A nanobody against 6-carboxy-5,6,7,8-tetrahydropterin synthase

A leucine projecting from a helix was the landmark of this site on bacterial 6-carboxy-5,6,7,8-tetrahydropterin synthase. Beyond it, the target chain passed through a proline-containing loop and into a strand. The binder was a nanobody of 114 residues. All structures and changes in binding described here were computed, and none was checked by experiment.

Target sequence: MTTTIAKDFRWEMGHRLPFHNGLCKNIHGHSYKLRVELEGELDNNGMVIDFYDISTIVQPIIDKLDHAFICDEQDSVMIEFFLTNPMKTEVVPFVTTAENICNWLLEQIKEQLLQNPRIHRIAVRLHETEHSYAERSVVIK

Starting nanobody: QVQLVESGGGLVQAGGSLRLSCAASGSLEEFEVVGWYRQAPGKQRELVAAILGGDFIIYADSVKGRFTLSRDNAKNTVYLQMNSLKPEDTAVYYCNVLSDKKYWGQGTQVTVSS

Computed backbone of the complex, before any changes:
């Protein structure tokens, strides 16, 4: 028998999609919302994991992204700009779609939870707006 | 204020190697850009290599494959390993960190003899 718990995180982040034929090729930002779900077995205290421990894993990742520009390493225009105009930036090896950011966040969170014997499944849902999101999950055991 | 202390420059024959070091007085993780520039006599200062946006490293085309940029966050030190040196690599090499302000080291001379 497993139980699912979840915690939400929010931050402000800028990006652009250089390949885009519409407005997303321009620099813009979103108020991102991330829901982290953990499904697992209860411990002796009746918890899957302490909510504080979820925050300890996730918040440092969010702190690197909050008020940053997430930048595809292939976006040479923005890479050259940031080399001479220092701003908070996170450079990544992928096009910064919600889908790719979501997958990347899942992998980082998963890496911190692989050793927990009671966690069976991790799911993340990333909203760029109230009405659009990407969702990804992984079964650990 | 951030202080940068550079070392490792000198005279070397073509094909040789040098390793430059730059020790920072503060945490390297707090800087948006960390790297090296160089300036040859009569030329403009040019990028050699930099770390930005976390752990992304960019190299000038002229040094790609020969130079390696790395850092040791525990020692607050950035390194430039320079292999297969050429006379055209002769320059003053400057350590550079960027945050709200741009900070430069004093420079270290690298001279590559033919």
């Amino acid at each position: 028998m497993t139980t699912t718990i979840a915690k939400d995180f929010r931050w402000e982040m800028g990006h652009r999609l250089p390949f885009h034929n519409g407005l997303c090729k321009n620099i813009h930002g979103h108020s991102y919302k991330l829901r982290v779900e953990l499904e697992g077995e209860l411990d002796n205290n009746g918890m899957v994991i302490d909510f504080y421990d979820i925050s300890t894993i996730v918040q440092p990742i969010i702190d690197k992204l909050d008020h940053a520009f997430i930048c595809d390493e292939q976006d040479s225009v923005m890479i050259e700009f940031f080399l001479t105009n220092p701003m908070k930036t996170e450079v990544v090896p992928f096009v910064t779609t919600a889908e790719n950011i979501c997958n990347w966040l899942l992998e980082q969170i998963k890496e911190q939870l692989l050793q927990n014997p009671r966690i069976h499944r991790i799911a993340v849902r990333l909203h760029e707006t109230e009405h659009s999101y990407a969702e990804r999950s992984v079964v650990i055991k | 204020q951030v202080q940068l202390v550079e070392s490792g420059g000198g005279l070397v024959q073509a094909g040789g190697s040098l390793r430059l070091s730059c020790a920072a007085s503060g945490s390297l993780e707090e800087f948006e850009v960390v790297g090296w520039y160089r300036q040859a006599p009569g030329k403009q200062r040019e990028l050699v290599a930099a770390i930005l946006g976390g752990d992304f490293i960019i190299y000038a085309d002229s040094v790609k494959g020969r130079f390696t940029l790395s850092r040791d966050n525990a020692k607050n030190t950035v390194y430039l390993q320079m292999n297969s040196l050429k006379p055209e690599d002769t320059a003053v090499y400057y350590c550079n960190v960027l945050s709200d302000k741009k900070y430069w080291g004093q420079g270290t001379q690298v001279t590559v003899s033919s």

Numbering is sequential along each chain and follows no antibody scheme. In the starting model, the target's leucine, Leu83, met binder Val33 from CDR1 and Leu52 and Ile58 from CDR2, with Leu52 also touching target Phe82. Binder Phe56 lay against target Glu73, Ile79 and Val91, and binder Gly53 shared a backbone hydrogen bond with Val91. At the target loop, binder Glu32 contacted Pro86 and Met87, while Leu98 from CDR3 rested on Pro86. Each trial was compared with the incumbent, the best design up to that point.

The first trial, V33R, moved predicted binding downward. A small hydrophobic neighbor of target Leu83 became long and positively charged, and the variant could not be placed reliably on the target. Arginine may have fitted poorly among the surrounding residues, but no contacts were available to show why.

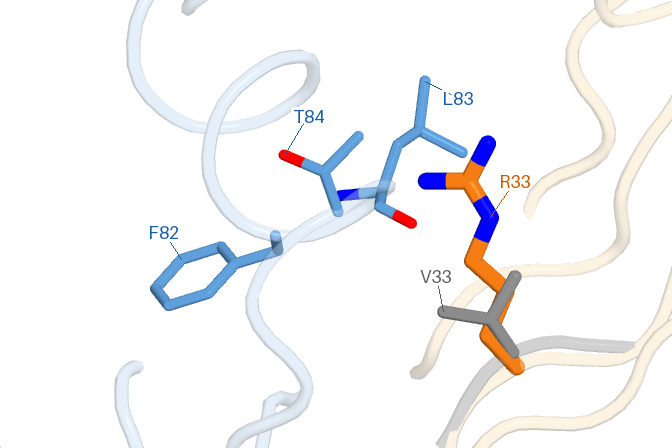
V33R laid onto the earlier pose near target Phe82, Leu83 and Thr84, with the old side chain gray, the new one orange and the target's residues blue. Dashes in these pictures mark polar contacts in a single prediction; the text counts only contacts that most of the models share.

When L52G+F56S was applied, modelled binding went down. These CDR2 side chains had covered target Phe82, Leu83, Ile79 and Val91, a hydrophobic surface that glycine and serine could hardly bury. No dependable complex emerged, and the loss could not be divided between the mutations.

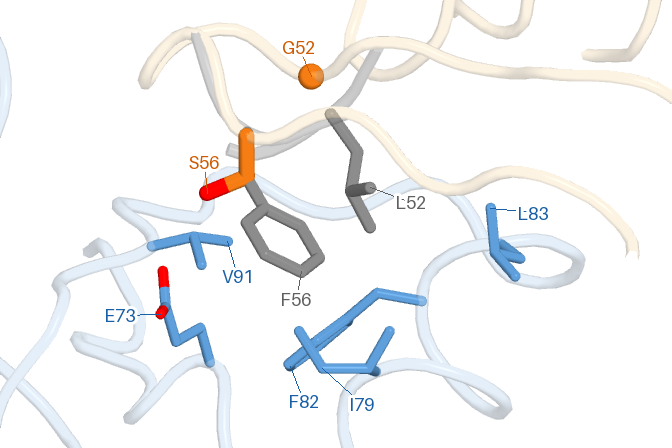
L52G+F56S laid onto the earlier pose, with target Glu73, Ile79, Phe82, Leu83 and Val91.

G53L+F56Y was predicted to make the nanobody a weaker binder than the incumbent. Leucine added bulk where the binder's backbone bonded to target Val91, and tyrosine added a hydroxyl to the ring beside target Ile79. Either might have disturbed the fit, but the variant's position was too uncertain to tell.

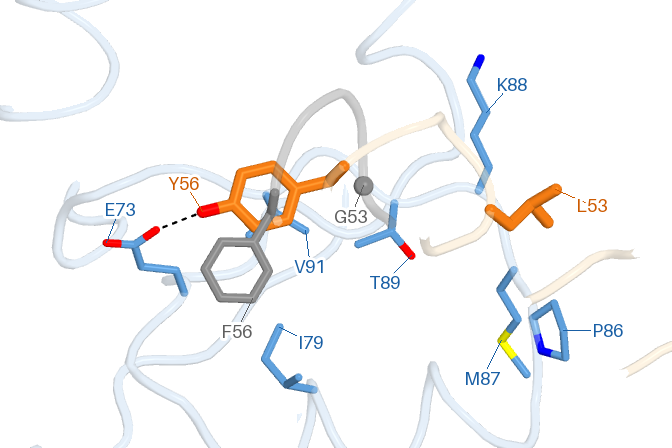
G53L+F56Y with target Glu73, Ile79, Pro86, Met87, Lys88, Thr89 and Val91.

For computed binding, V33F+K101E was harmful. An aromatic ring replaced the valine against target Leu83, while the charge reversal fell on a CDR3 residue with no persistent target contact. Crowding by the ring was plausible, though no reliable structure supported it.

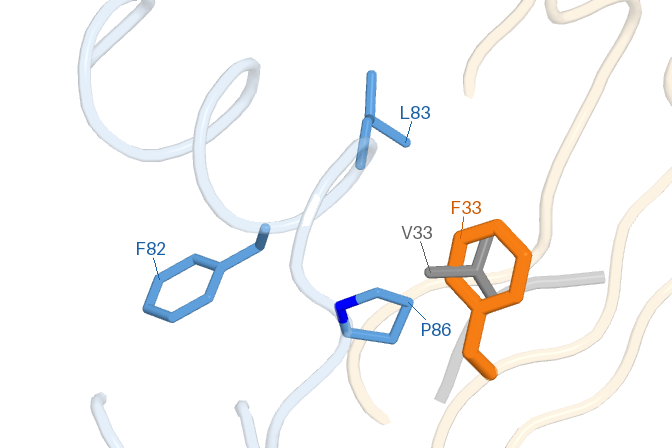
V33F with target Phe82, Leu83 and Pro86.

Binding after G53E+L98P was expected to be weaker. Glutamate put a charged side chain at the backbone contact with target Val91, and proline constrained CDR3 where leucine had touched target Pro86. The model found no convincing arrangement, and the starting design remained the incumbent.

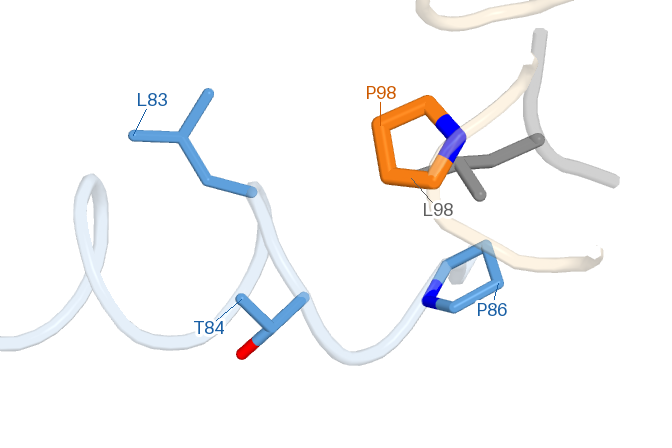
L98P laid onto the earlier pose, with target Leu83, Thr84 and Pro86.

With E32S+V33E, the predicted direction of binding was downward. Serine shortened the side chain that had lain on target Pro86 and Met87, and glutamate brought a carboxylate toward target Leu83. Burying that charge could have been costly, although the new contacts were unresolved.

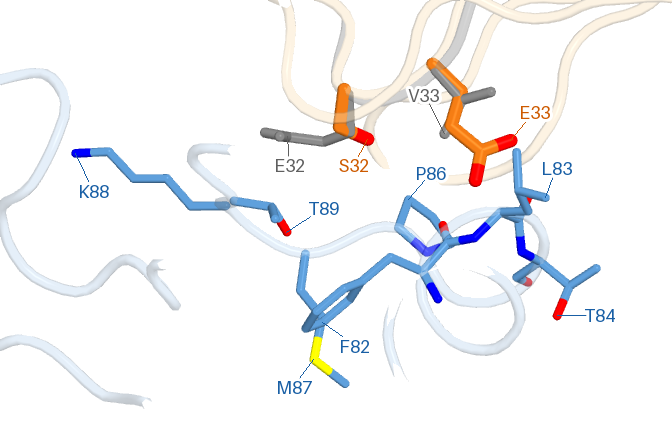
E32S+V33E laid onto the earlier pose, with target residues including Leu83, Pro86 and Met87.

When E32D+K102E was introduced, computed binding went up. The nanobody shifted, and the shorter Asp32 lay against target Lys88 instead of Pro86 and Met87. Binder framework residue Leu47 reached target Leu83, binder Leu52 reached target Val91, and binder Gly53 gained a backbone hydrogen bond with target Thr89. Meanwhile, the binder's Val33 left target Leu83 and its Leu98 left target Pro86. An acid beside a lysine and fuller backbone pairing may both have helped. Binder position 102 had no lasting contact before or after, but an indirect contribution could not be excluded. Both mutations were carried forward.

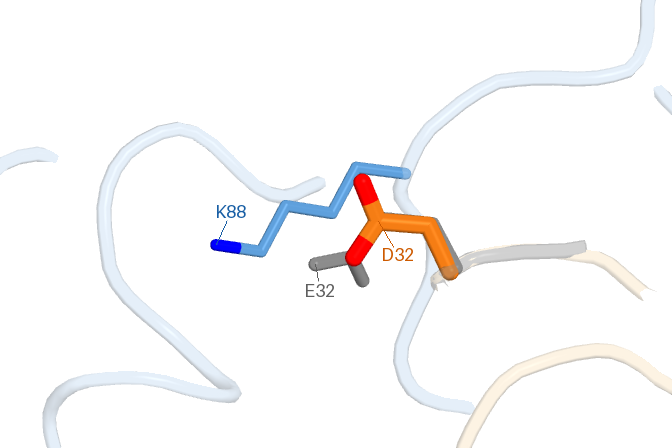
E32D with target Lys88, the old binder laid onto the new pose.

G53P+L98I left the nanobody less potent than the new incumbent in predicted binding. Binder Gly53 had bonded to the backbones of target Thr89 and Val91, and binder Leu98 had touched target Met87. Proline lacks an amide hydrogen and restricts backbone angles, so it may have broken that pairing. Without a trustworthy model of the complex, isoleucine's part remained unknown.

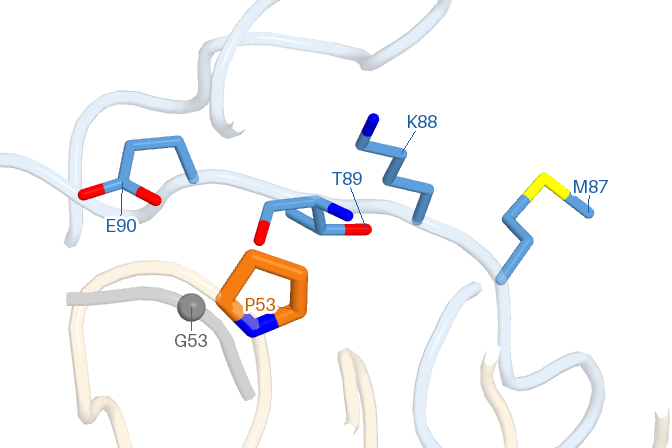
G53P laid onto the earlier pose, with target Met87, Lys88, Thr89 and Glu90.

For modelled binding, V33R+L98A was highly beneficial. Where binder Val33 had touched only target Pro86, Arg33 lay along both Leu83 and Pro86 and hydrogen-bonded to the Leu83 backbone. Arginine suits such a spot because its aliphatic stem can cover nonpolar groups while its tip donates to a carbonyl near a helix end. Binder position 98, now alanine, exchanged target Met87 for Pro86. The nanobody shifted again: its Asp32 moved from target Lys88 to Pro86 and Met87, its Leu52 traded target Val91 for Leu83, and its Gly53 lost the bond to the backbone of target Thr89.

This variant became the incumbent. Because V33R alone had lowered predicted binding in the starting design, its value appeared to depend on context. The smaller residue at 98 may have made room, or the mutations at 32 and 102 may have prepared the fit.

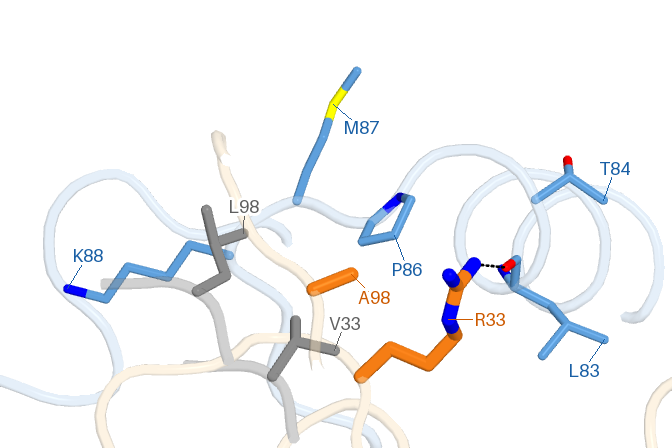
V33R+L98A with target Leu83, Thr84, Pro86, Met87 and Lys88.

Predicted binding after A98G+S99G was about the same. Binder Gly98 only grazed target Pro86, as position 99 did before and after, and the backbone bond between binder Gly53 and target Val91 disappeared. The contacts did not explain why these losses cost so little. The incumbent was retained.

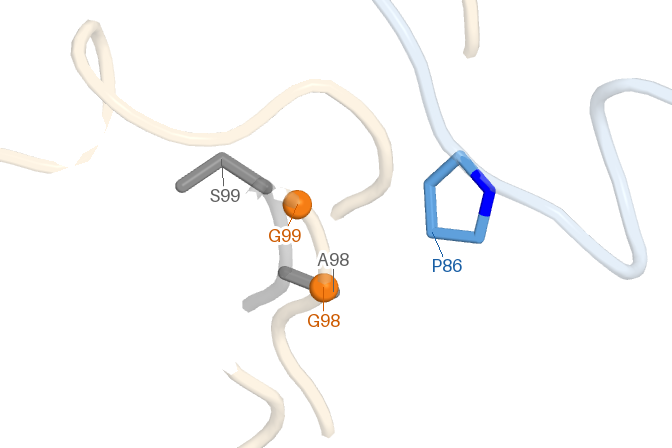
A98G+S99G with target Pro86.

I58V moved computed binding upward. Shorter by a carbon, this CDR2 residue kept its contact with target Leu83 and gave up target Ile79. The gain belonged to this mutation alone, although a lost contact did not readily explain it; slight crowding against the helix may have been relieved. Val58 joined the incumbent.

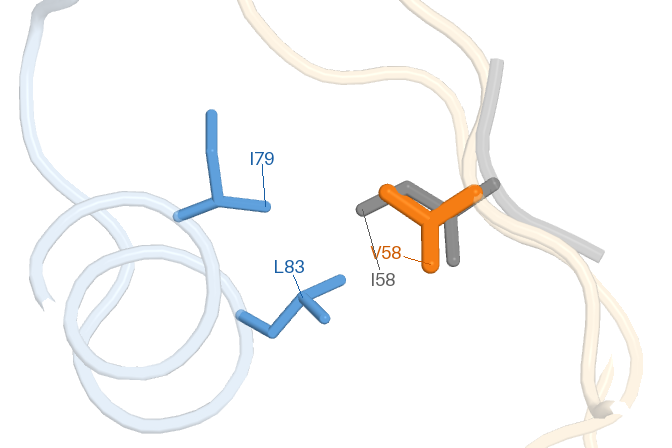
I58V with target Ile79 and Leu83.

When L52T+G53K was applied, predicted binding fell steeply. Binder Leu52 had covered target Phe82 and Leu83, and the backbone of binder Gly53 had bonded to target Thr89 and Val91. A smaller, more polar residue followed by a long, charged one could have disrupted both interactions, but no credible binding geometry was obtained.

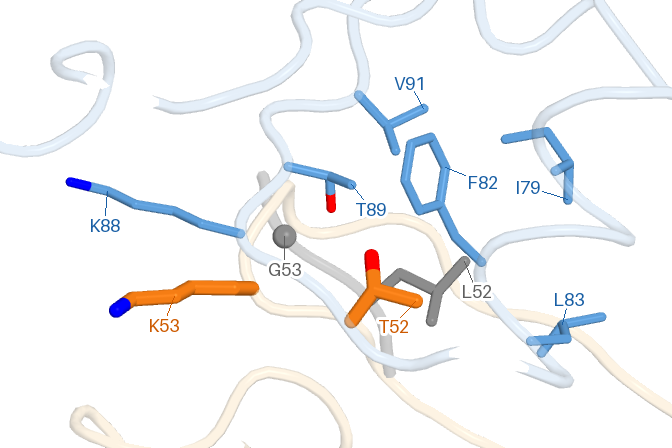
L52T+G53K laid onto the earlier pose, with target Ile79, Phe82, Leu83, Lys88, Thr89 and Val91.

G53N was predicted to render the nanobody a far weaker binder than the incumbent. Asn53 kept the backbone bond with target Val91, rested against target Thr89 and hydrogen-bonded to its backbone, but neighboring binder Leu52 lost target Phe82. Accommodating a side chain here may have strained CDR2 or lifted it from the helix, at a cost that the local contacts did not repay.

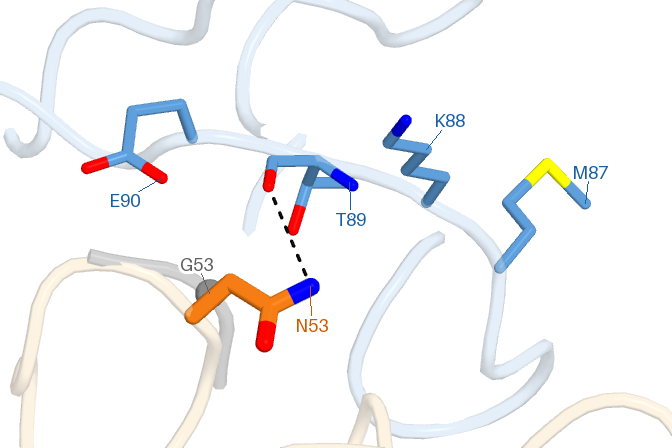
G53N with target Met87, Lys88, Thr89 and Glu90.

For expected binding, D32V+V58Y was detrimental. Binder Val32 still met target Pro86 and Met87, and binder Tyr58 still met target Leu83. Elsewhere, the binder's Leu52 gained target Val91, but its Leu47 lost Leu83. The bulky tyrosine may have displaced that framework contact, although removal of the aspartate's charge could also have mattered.

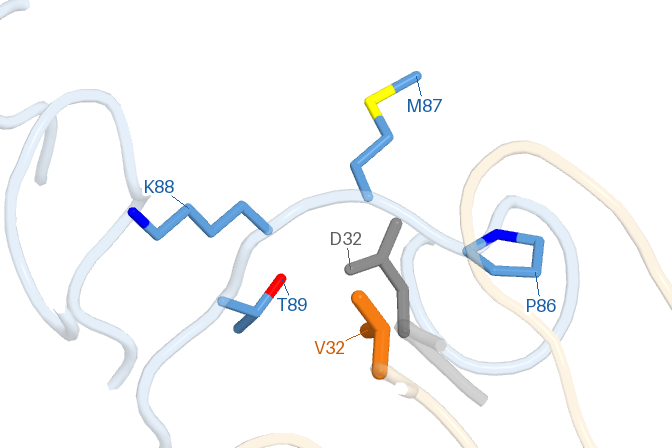
D32V with target Pro86, Met87, Lys88 and Thr89.

Modelled binding after G53T+V58P was much weaker. Threonine placed a branched side chain where glycine had bonded to target Thr89 and Val91, and proline replaced the valine against target Leu83. Either could have distorted CDR2, and the variant had no well-defined placement.

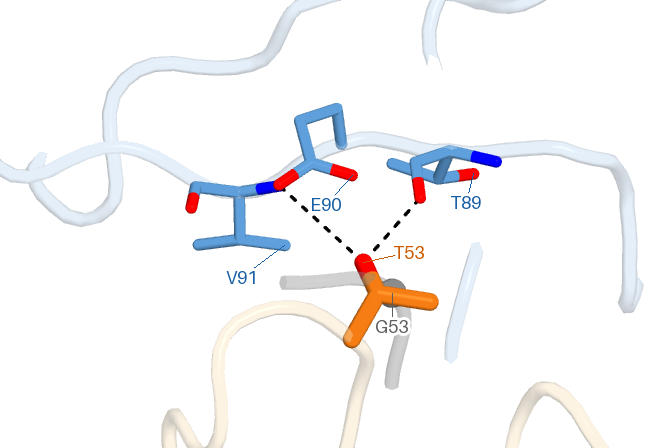
G53T with target Thr89, Glu90 and Val91.

The best design overall carried E32D+V33R+I58V+L98A+K102E. It was predicted to bind far better than the starting nanobody, and its interface was modelled with confidence.

Final nanobody: QVQLVESGGGLVQAGGSLRLSCAASGSLEEFDRVGWYRQAPGKQRELVAAILGGDFIVYADSVKGRFTLSRDNAKNTVYLQMNSLKPEDTAVYYCNVASDKEYWGQGTQVTVSS

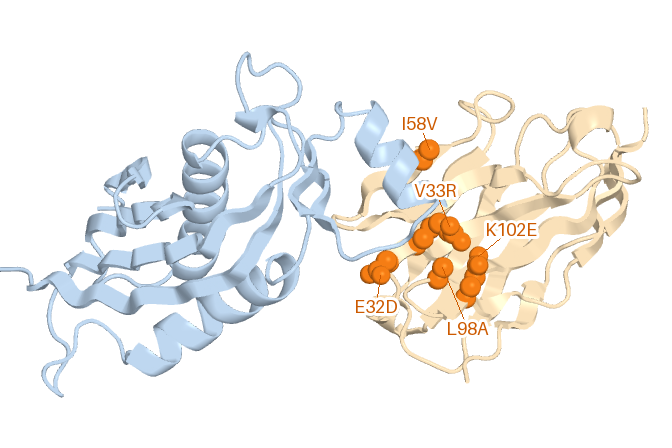
The whole final complex, with the target pale blue, the binder pale orange and the side chains that differ from the start as orange spheres.

The predictions favored a binder that surrounded target Leu83 with aliphatic surfaces from Leu47, Leu52, Val58 and the stem of Arg33, while its Phe56 covered target Ile79 and Val91. At binder position 58, valine was preferred to isoleucine. Arg33 also supplied a hydrogen bond to the target backbone, but was favored only in the company of a small residue at 98, Asp32 beside the target loop, and Glu102 outside the contact surface. At binder position 53 the predictions favored glycine, with its backbone against the target strand: every variant that replaced it fared worse, although only asparagine was tested alone. On the less direct evidence of paired mutations, they also argued against shrinking binder Leu52, replacing Phe56, putting phenylalanine or glutamate at 33 or tyrosine at 58, and introducing proline at the contact positions.